Edits to a minibinder against a DUF6036 domain-containing protein

The target was a DUF6036 domain-containing protein from Bacteria division WOR-3.

Target sequence: MKIQDIIKALNEEGVTYAVIGGVAVVLYGYVRFTKDIDLIIDFSETNVRRLISALSRLQFQPGVPVNPMDIADAAKRQEWIQEKNAQVVTFYNPHSQLLQIDILLTKSLSEVKTIKQQIDDLEICVVDYDDLIAMKKAVGRPTDLIDVEKLEQIKDA

Starting binder: RSALERRLSRMTNQEKAALLAQEADRADRAGDEERFEEILEIAMRNGIDPFAVLVARARRRAQ

Modelled complex:
């Protein structure tokens, strides 16, 4: 299962999303492995239903025993964040465990700027560069700060 | 396996992605789907995410 297959499925189902995290870092020019596809989404019931349809078609399932439609429920998202310190809901494919899909719980797509990038015939919605940098700095783990440093070096070159 | 992989072993990740993007583009223009997939497999074996090769190719074309 390749990153482009997942993005293609999201696009075909009409999911409203943007890539963040490591895939966004690669899209902006820092060559490194990305183990996960991190997504920020619109939390409407219609969009979450489309997301689940796309992920189910690719045989992705939640990593924990939750009803995935609960992603659309703000009270449920807050419960997961506060009680379990959850930042994401993870989906995985039991037949292809190299990639995970993480749905960010703590921020909605409406809170970020997005752009579209074209990779061959694949259109990818991605968080805006400045918002990506801001998100990485806010998380501030060593790998996030390395991503920021490398991206800033590439932009200044 | 090759002369290509021996060249890669001395390169930075940015240089590897650029070379593999060039090779993937050549395969695509030639209609050689088997070679194209082989280039992406070579990327993986040499520590380069195949997706990064595709991005590097798209960035080359934009320049």
């Amino acid at each position: 299962m390749k990153i482009q297959d997942i993005i293609k499925a999201l696009n075909e189902e009409g999911v409203t999303y943007a890539v963040i995290g490591g895939v966004a870092v690669v899209l902006y020019g820092y060559v490194r492995f990305t183990k996960d596809i991190d997504l920020i989404i619109d939390f409407s019931e219609t969009n979450v239903r489309r997301l689940i349809s796309a992920l189910s078609r690719l045989q992705f399932q939640p990593g924990v025993p939750v009803n995935p439609m609960d992603i659309a429920d703000a009270a449920k998202r807050q419960e997961w964040i506060q009680e379990k310190n959850a930042q994401v809901v993870t989906f995985y494919n039991p037949h292809s465990q190299l990639l995970q899909i993480d749905i960010l719980l703590t921020k909605s797509l409406s809170e970020v700027k997005t752009i579209k990038q074209q990779i061959d015939d694949l259109e990818i919605c991605v968080v805006d560069y400045d918002d990506l940098i801001a998100m990485k700095k806010a998380v501030g783990r060593p790998t996030d700060l390395i991503d920021v440093e490398k991206l800033e070096q590439i932009k200044d070159a | 396996r090759s002369a290509l992989e021996r060249r890669l072993s001395r390169m930075t990740n940015q240089e590897k992605a650029a070379l593999l993007a060039q090779e993937a583009d050549r395969a695509d223009r030639a209609g050689d789907e088997e070679r194209f997939e082989e280039i992406l497999e070579i990327a993986m074996r040499n520590g380069i995410d195949p997706f990064a090769v595709l991005v590097a190719r798209a960035r080359r074309r934009a320049q």

All structures and binding outcomes here were computed, and none was measured.

Assessment of M44E suggested essentially unchanged binding. Met44, in the binder's third helix, had rested against the target's Phe33, while glutamate found no lasting partner. That hydrophobic contact appeared dispensable, and the starting design was kept.

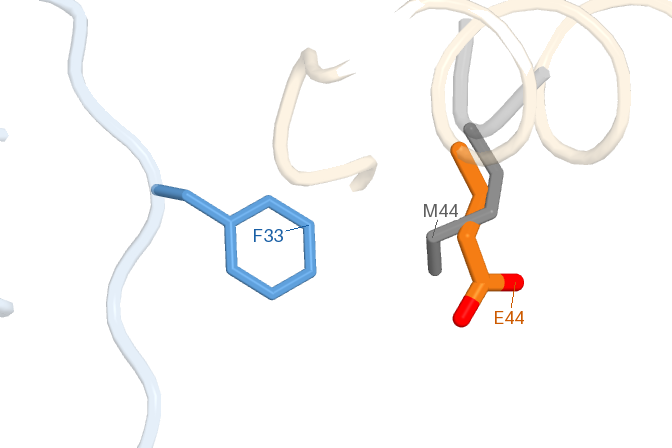
M44E beside target Phe33, with the old side chain gray, the new one orange and target residues blue. Only one of the repeated predictions is pictured each time, with dashes for its possible hydrogen bonds; only those that persist from model to model count as bonds in the text.

F51M/V55Y seemed, in the prediction, to hurt binding badly. In the binder's fourth helix, Phe51 had lain against target Ile3, Val23, Val26, Leu27 and Ile124, and Val55 against Val26, Leu27 and Ile119. The variant could not be placed reliably. Losing the ring or crowding in a tyrosine might each have spoiled this hydrophobic fit.

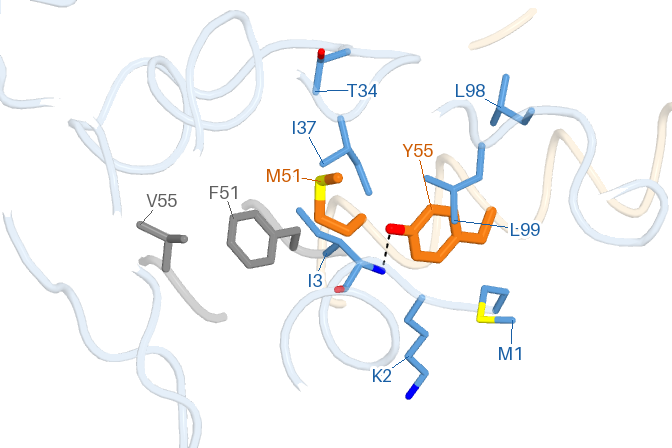
F51M/V55Y with target residues including Met1, Lys2, Ile3 and Leu99.

On this prediction, Q14Y/V55R would make binding much weaker. Gln14, in the binder's second helix, had hydrogen-bonded to the backbone of target Gly29 and Val31. The new pose was uncertain. Tyrosine lacks the amide that made those bonds, and arginine brought charge to Val55's greasy site, so either could have been responsible.

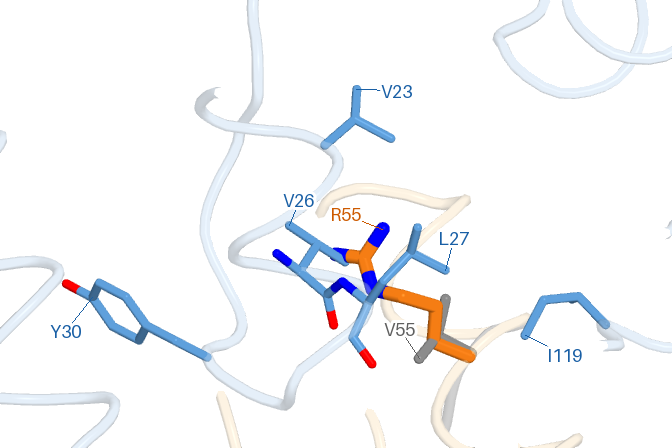
V55R laid onto the earlier pose, near target Val23, Val26, Leu27 and Ile119.

In the E37M/A58L variant, the binder's modelled hold was far weaker. Glu37, in the third helix, had only grazed target Lys2, whereas Ala58, in the fourth, sat against Ile119. No dependable pose emerged. Leucine may have been too large for the alanine's space, though it was not tested alone.

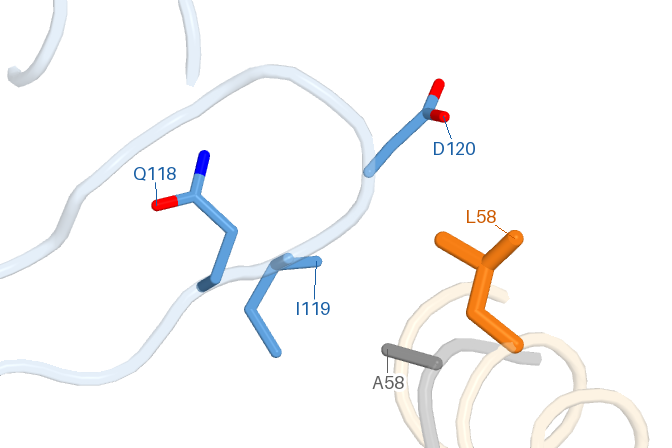
A58L near target Gln118, Ile119 and Asp120.

Evaluating R59E suggested much poorer binding. Arg59, in the fourth helix, had only brushed target Tyr28 and Gly29, yet reversing its charge left the binder without a credible placement. Such faint contacts did not explain the size of the loss.

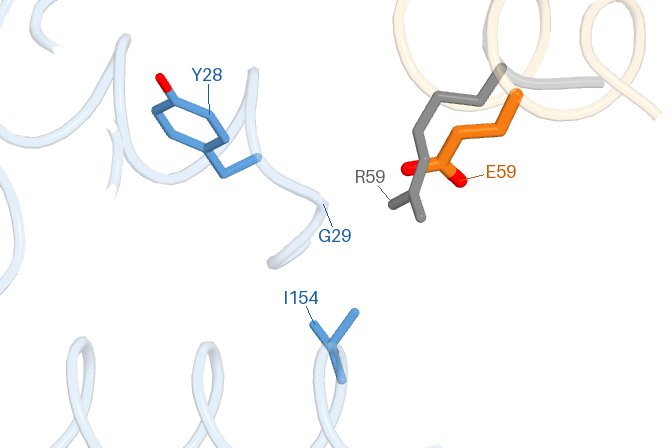
R59E laid onto the earlier pose, near target Tyr28, Gly29 and Ile154.

A17E appeared to do severe harm to predicted binding. Ala17, in the second helix, had nestled against target Val31, and the variant had no reliable pose. A carboxylate is costly to bury, and probably did not suit that nonpolar neighbour.

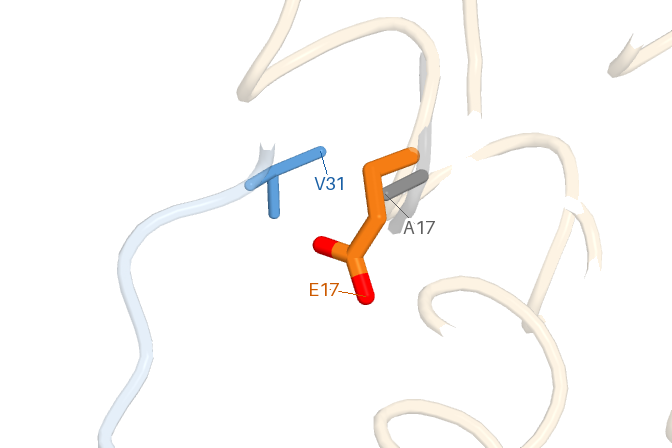
A17E beside target Val31.

By the prediction, F51G/R61E would weaken binding greatly. Glycine removed the ring from the hydrophobic patch and is also a poor helix former. Glutamate replaced the fourth-helix arginine that had formed a salt bridge with target Asp120, turning attraction into likely repulsion. The pose was unresolved, and the two effects could not be separated.

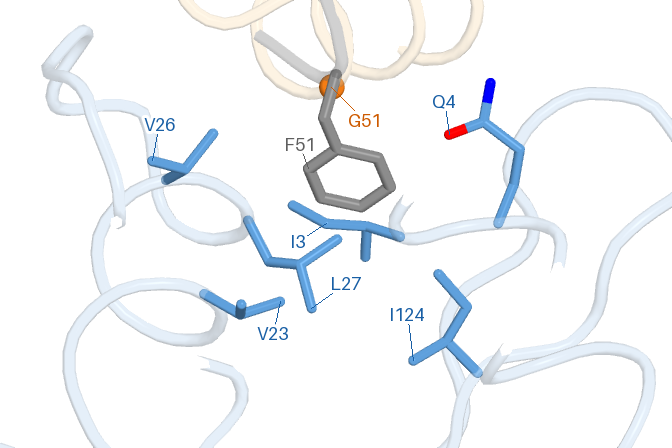
F51G laid onto the earlier pose, near target Ile3, Val23, Val26, Leu27 and Ile124.

With E37Q/M44E, the computed hold on the target was about the same. Gln37 skimmed target Lys2 as glutamate had, and Glu44 again gave up the contact with Phe33. Since M44E alone had been neutral, the charge at binder position 37 seemed to matter little. The starting design remained the best design so far.

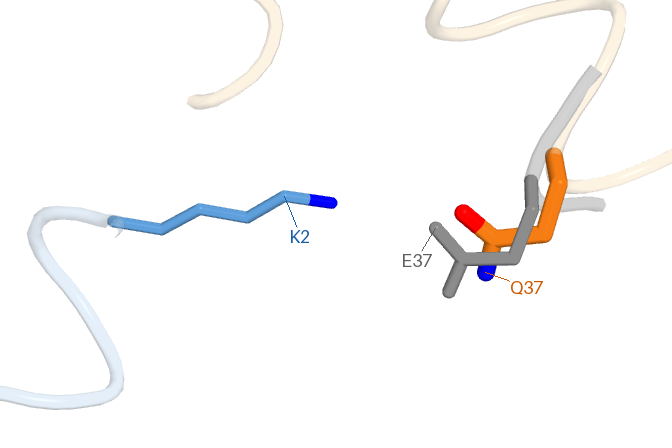
E37Q beside target Lys2.

The estimate for G47Q/F51E pointed to far poorer binding. Gly47, in the loop before the fourth helix, had been in marginal contact with target Phe33. The variant could not be positioned with confidence. Glutamate in place of Phe51 was a poor chemical match for the hydrophobic patch, but the loop may also have needed glycine's flexibility.

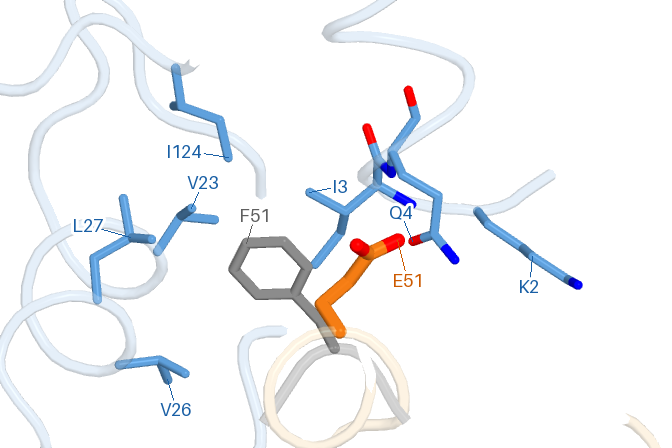
F51E laid onto the earlier pose, near target Ile3, Val23, Val26, Leu27 and Ile124.

N13D seemed to help predicted binding and became the best design so far. Asn13, in the second helix, had hardly reached target Val31, whereas Asp13 lay against Phe33. Binder Gln14 left Gly29 and Val31 to hydrogen-bond with the Phe33 backbone, Ala17 gained contact with Phe33, and Met44 met Lys2. The benefit plausibly came from this reseating along the target's loop, although the contacts did not show why aspartate prompted it.

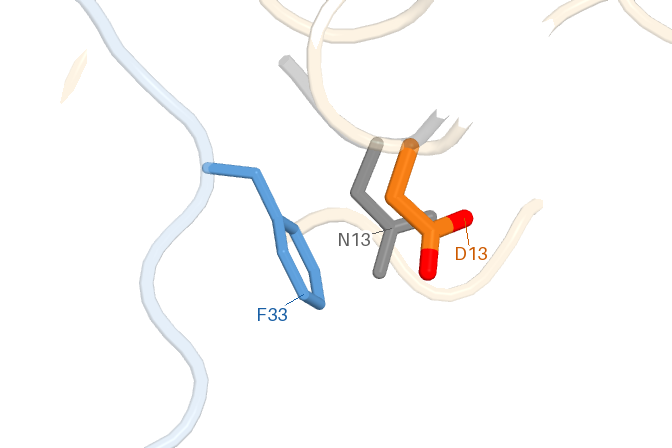
N13D beside target Phe33, with the old binder laid onto the new pose.

On this prediction, T12S/D25L would make binding stronger, and both edits were carried forward. Neither binder position 12, in a loop, nor 25, in the second helix, had a steady target contact before or after. The contacts therefore offered no explanation, though an effect on the binder's own fold was possible.

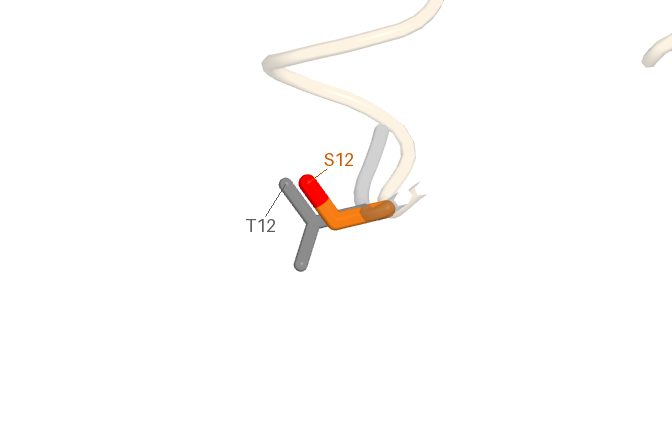
T12S, with no target residue close enough to be drawn.

In the D49Q/R60E variant, the modelled hold was stronger again, making it the best design so far. The binder's loop residue Asp49 had by then been lying against target Lys2 and Ile3, hydrogen-bonded to the Ile3 backbone. Gln49 kept these contacts, added a bond to the Met1 backbone and reached Leu99, perhaps because it is longer and can donate as well as accept hydrogen bonds. Position 60, in the fourth helix, stayed clear of the target, but its share was not isolated. Elsewhere, binder Gln14 regained its bond to the Val31 backbone, Ala21 met Val31 and Phe51 met Ile7, while Ala52 lost Val26.

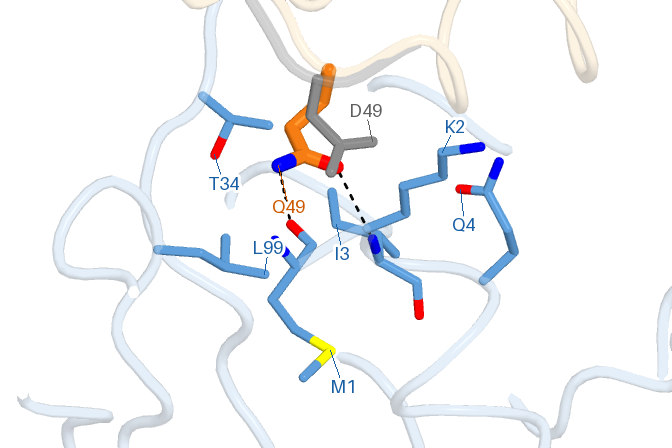
D49Q near target Met1, Lys2, Ile3 and Leu99.

Assessment of R10G/A17L/P50E suggested better binding, and all three edits were kept. Ala17 had been only skirting target Val31, Arg32 and Phe33, and the larger leucine settled against them. Pro50, at the start of the fourth helix, had touched target Lys2. Glu50 retained that contact, adding a salt bridge to Lys2 and a hydrogen bond to Gln4. Loop position 10 made no steady contact either way, and the recent Ala21–Val31 and Phe51–Ile7 contacts lapsed. Both fuller nonpolar contact and charge pairing could have contributed.

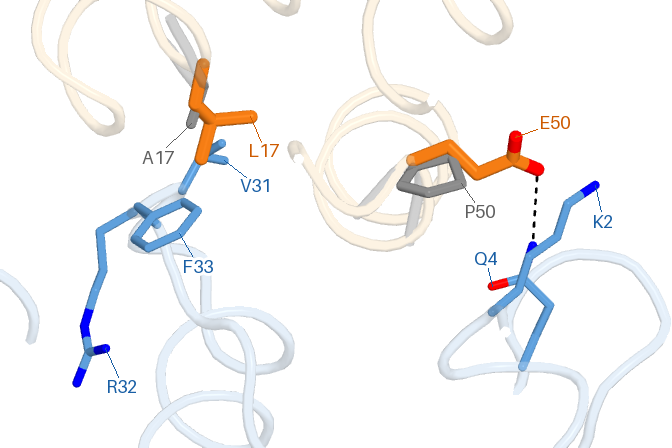
A17L/P50E near target Lys2, Gln4, Val31, Arg32 and Phe33.

D13H/Q14K looked very damaging to predicted binding. Binder Asp13 had rested on target Phe33, while Gln14 lay along Arg32 and bonded to the backbone of Val31 and Phe33. No trustworthy pose was found. Lysine cannot reproduce an amide's bonding pattern and might have been repelled by Arg32, though histidine could also have interfered.

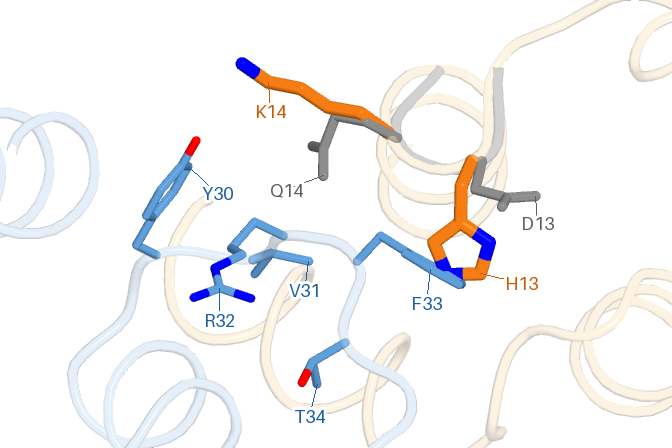
D13H/Q14K laid onto the earlier pose, near target Val31, Arg32 and Phe33.

According to the model, A21V/R57A would make binding much weaker. Valine at position 21, in the second helix, lost alanine's light touch on target Val31. Alanine at 57, in the fourth, abolished arginine's salt bridge with Asp120. The binder shifted, Asp13 left Phe33, and Gln14 lost both Arg32 and its bond to the Phe33 backbone. The missing charge pair or the added bulk could have unseated it.

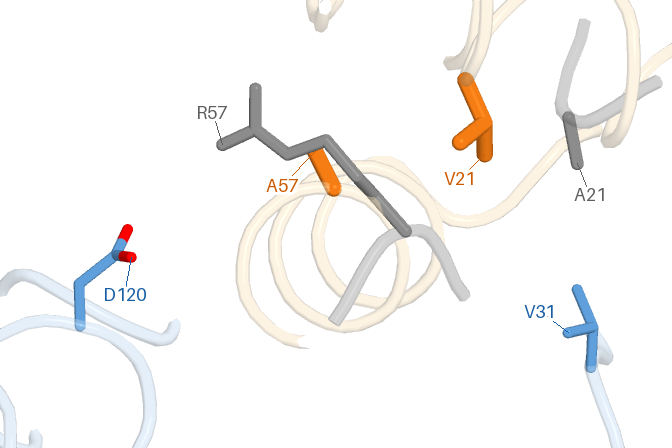
A21V/R57A with target Val31 and Asp120.

In the Q49I/E50R variant, the predicted hold was far weaker and the pose uncertain. Isoleucine's side chain could not make Gln49's hydrogen bonds to the backbone of target Met1 and Ile3. Arginine put a positive charge where Glu50 had paired with Lys2. Either change might have loosened the grip on the target's N-terminus.

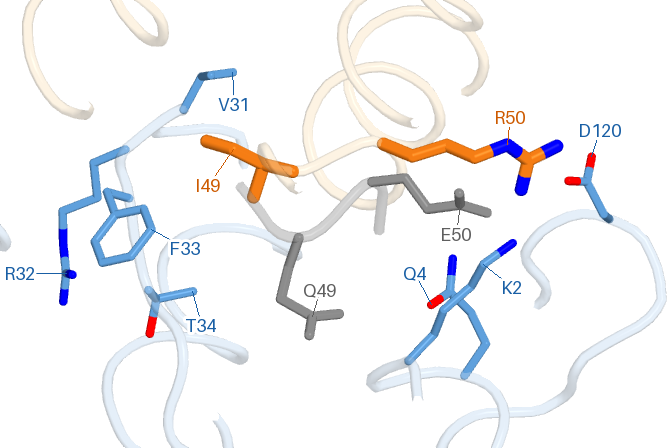
Q49I/E50R with target residues including Lys2, Gln4, Phe33 and Asp120.

Evaluating M44E/E50L suggested much poorer binding. Binder position 44 traded contact with target Lys2 for a hydrogen bond to the Met1 backbone, and Leu50 kept none of glutamate's links to Lys2 and Gln4. Binder Ala52 gained Val26 and Val31, but Leu17 lost Val31, and Arg59 lost the contact with Gly29 and the bond to the Leu27 backbone that it had acquired. The earlier neutrality of M44E cast suspicion on E50L, although Met44 had changed partners since then.

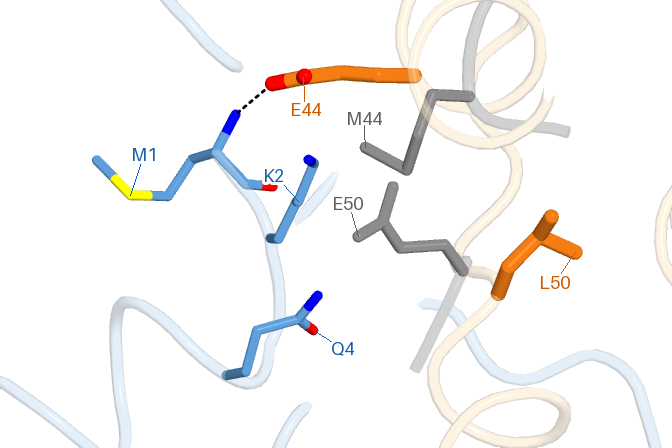
M44E/E50L near target Met1, Lys2 and Gln4.

A52E/V55R/R59E appeared to hurt computed binding severely and gave no reliable placement. All three sites were in the fourth helix. Ala52 had grazed target Val26 and Val31, and Val55 had fitted against Val26, Leu27 and Ile119, so both new charges faced nonpolar surface. Glu59 could not donate arginine's hydrogen bond to the Leu27 backbone, and that edit had already been costly alone.

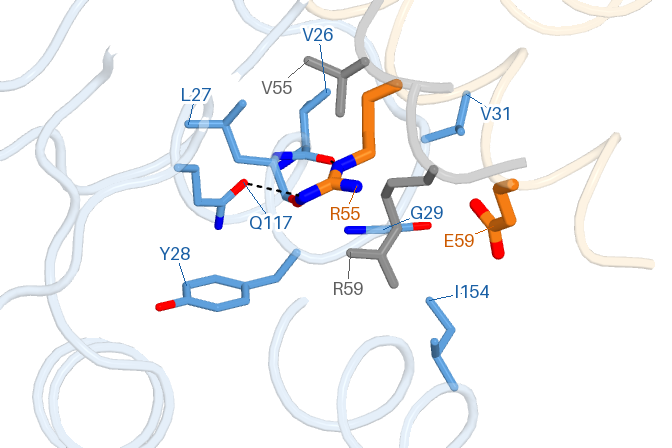
V55R/R59E near target Val26, Leu27, Tyr28 and Gly29.

On this prediction, Q14F/F51T would make binding far weaker. Phenylalanine removed the amide that bonded to the backbone of target Val31 and Phe33. Threonine was probably too small and polar to replace Phe51 against Ile3, Gln4, Val23, Leu27 and Ile124. The pose was again unresolved, and neither edit could be singled out.

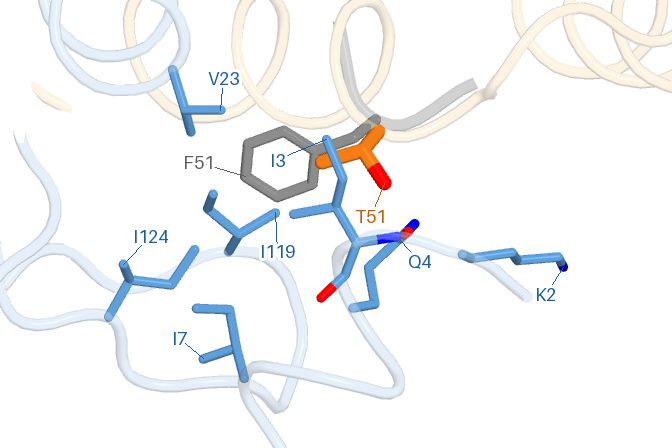
F51T near target Ile3, Gln4, Val23 and Ile124.

The best design overall carried R10G/T12S/N13D/A17L/D25L/D49Q/P50E/R60E. It was predicted to bind far better than the starting design, with a confidently modelled interface.

Final binder: RSALERRLSGMSDQEKLALLAQEALRADRAGDEERFEEILEIAMRNGIQEFAVLVARARERAQ

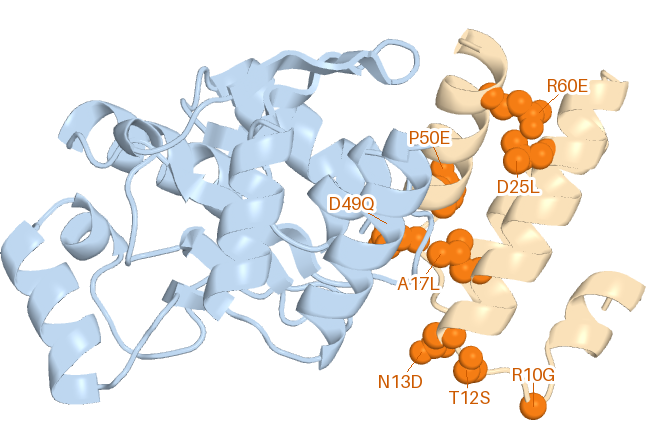
The final complex, with the target pale blue, the binder pale orange and side chains that differ from the start as orange spheres.

The predictions favored a close hydrophobic fit to the target patch of Ile3, Val23, Val26, Leu27, Ile119 and Ile124, supplied by an aromatic Phe51, a compact Val55 and a small Ala58 on the binder. Along the target's Val31–Phe33 loop, they favored Asp13, the backbone-bonding amide of Gln14 and nonpolar residues such as Leu17 and Ile48. At the target's N-terminus, they favored Gln49 bonding to the backbone and an acidic Glu50 facing Lys2 and Gln4. Binder Arg57 paired with Asp120, and Arg59 bonded to the Leu27 backbone.

The clearest things to avoid, each tested alone, were glutamates at binder positions 17 and 59. The predictions also disfavored replacing Phe51, putting bulk or charge at 55, enlarging Ala58, and giving up Gln14, Gln49, Glu50 or Arg57, although that evidence came only from combined edits.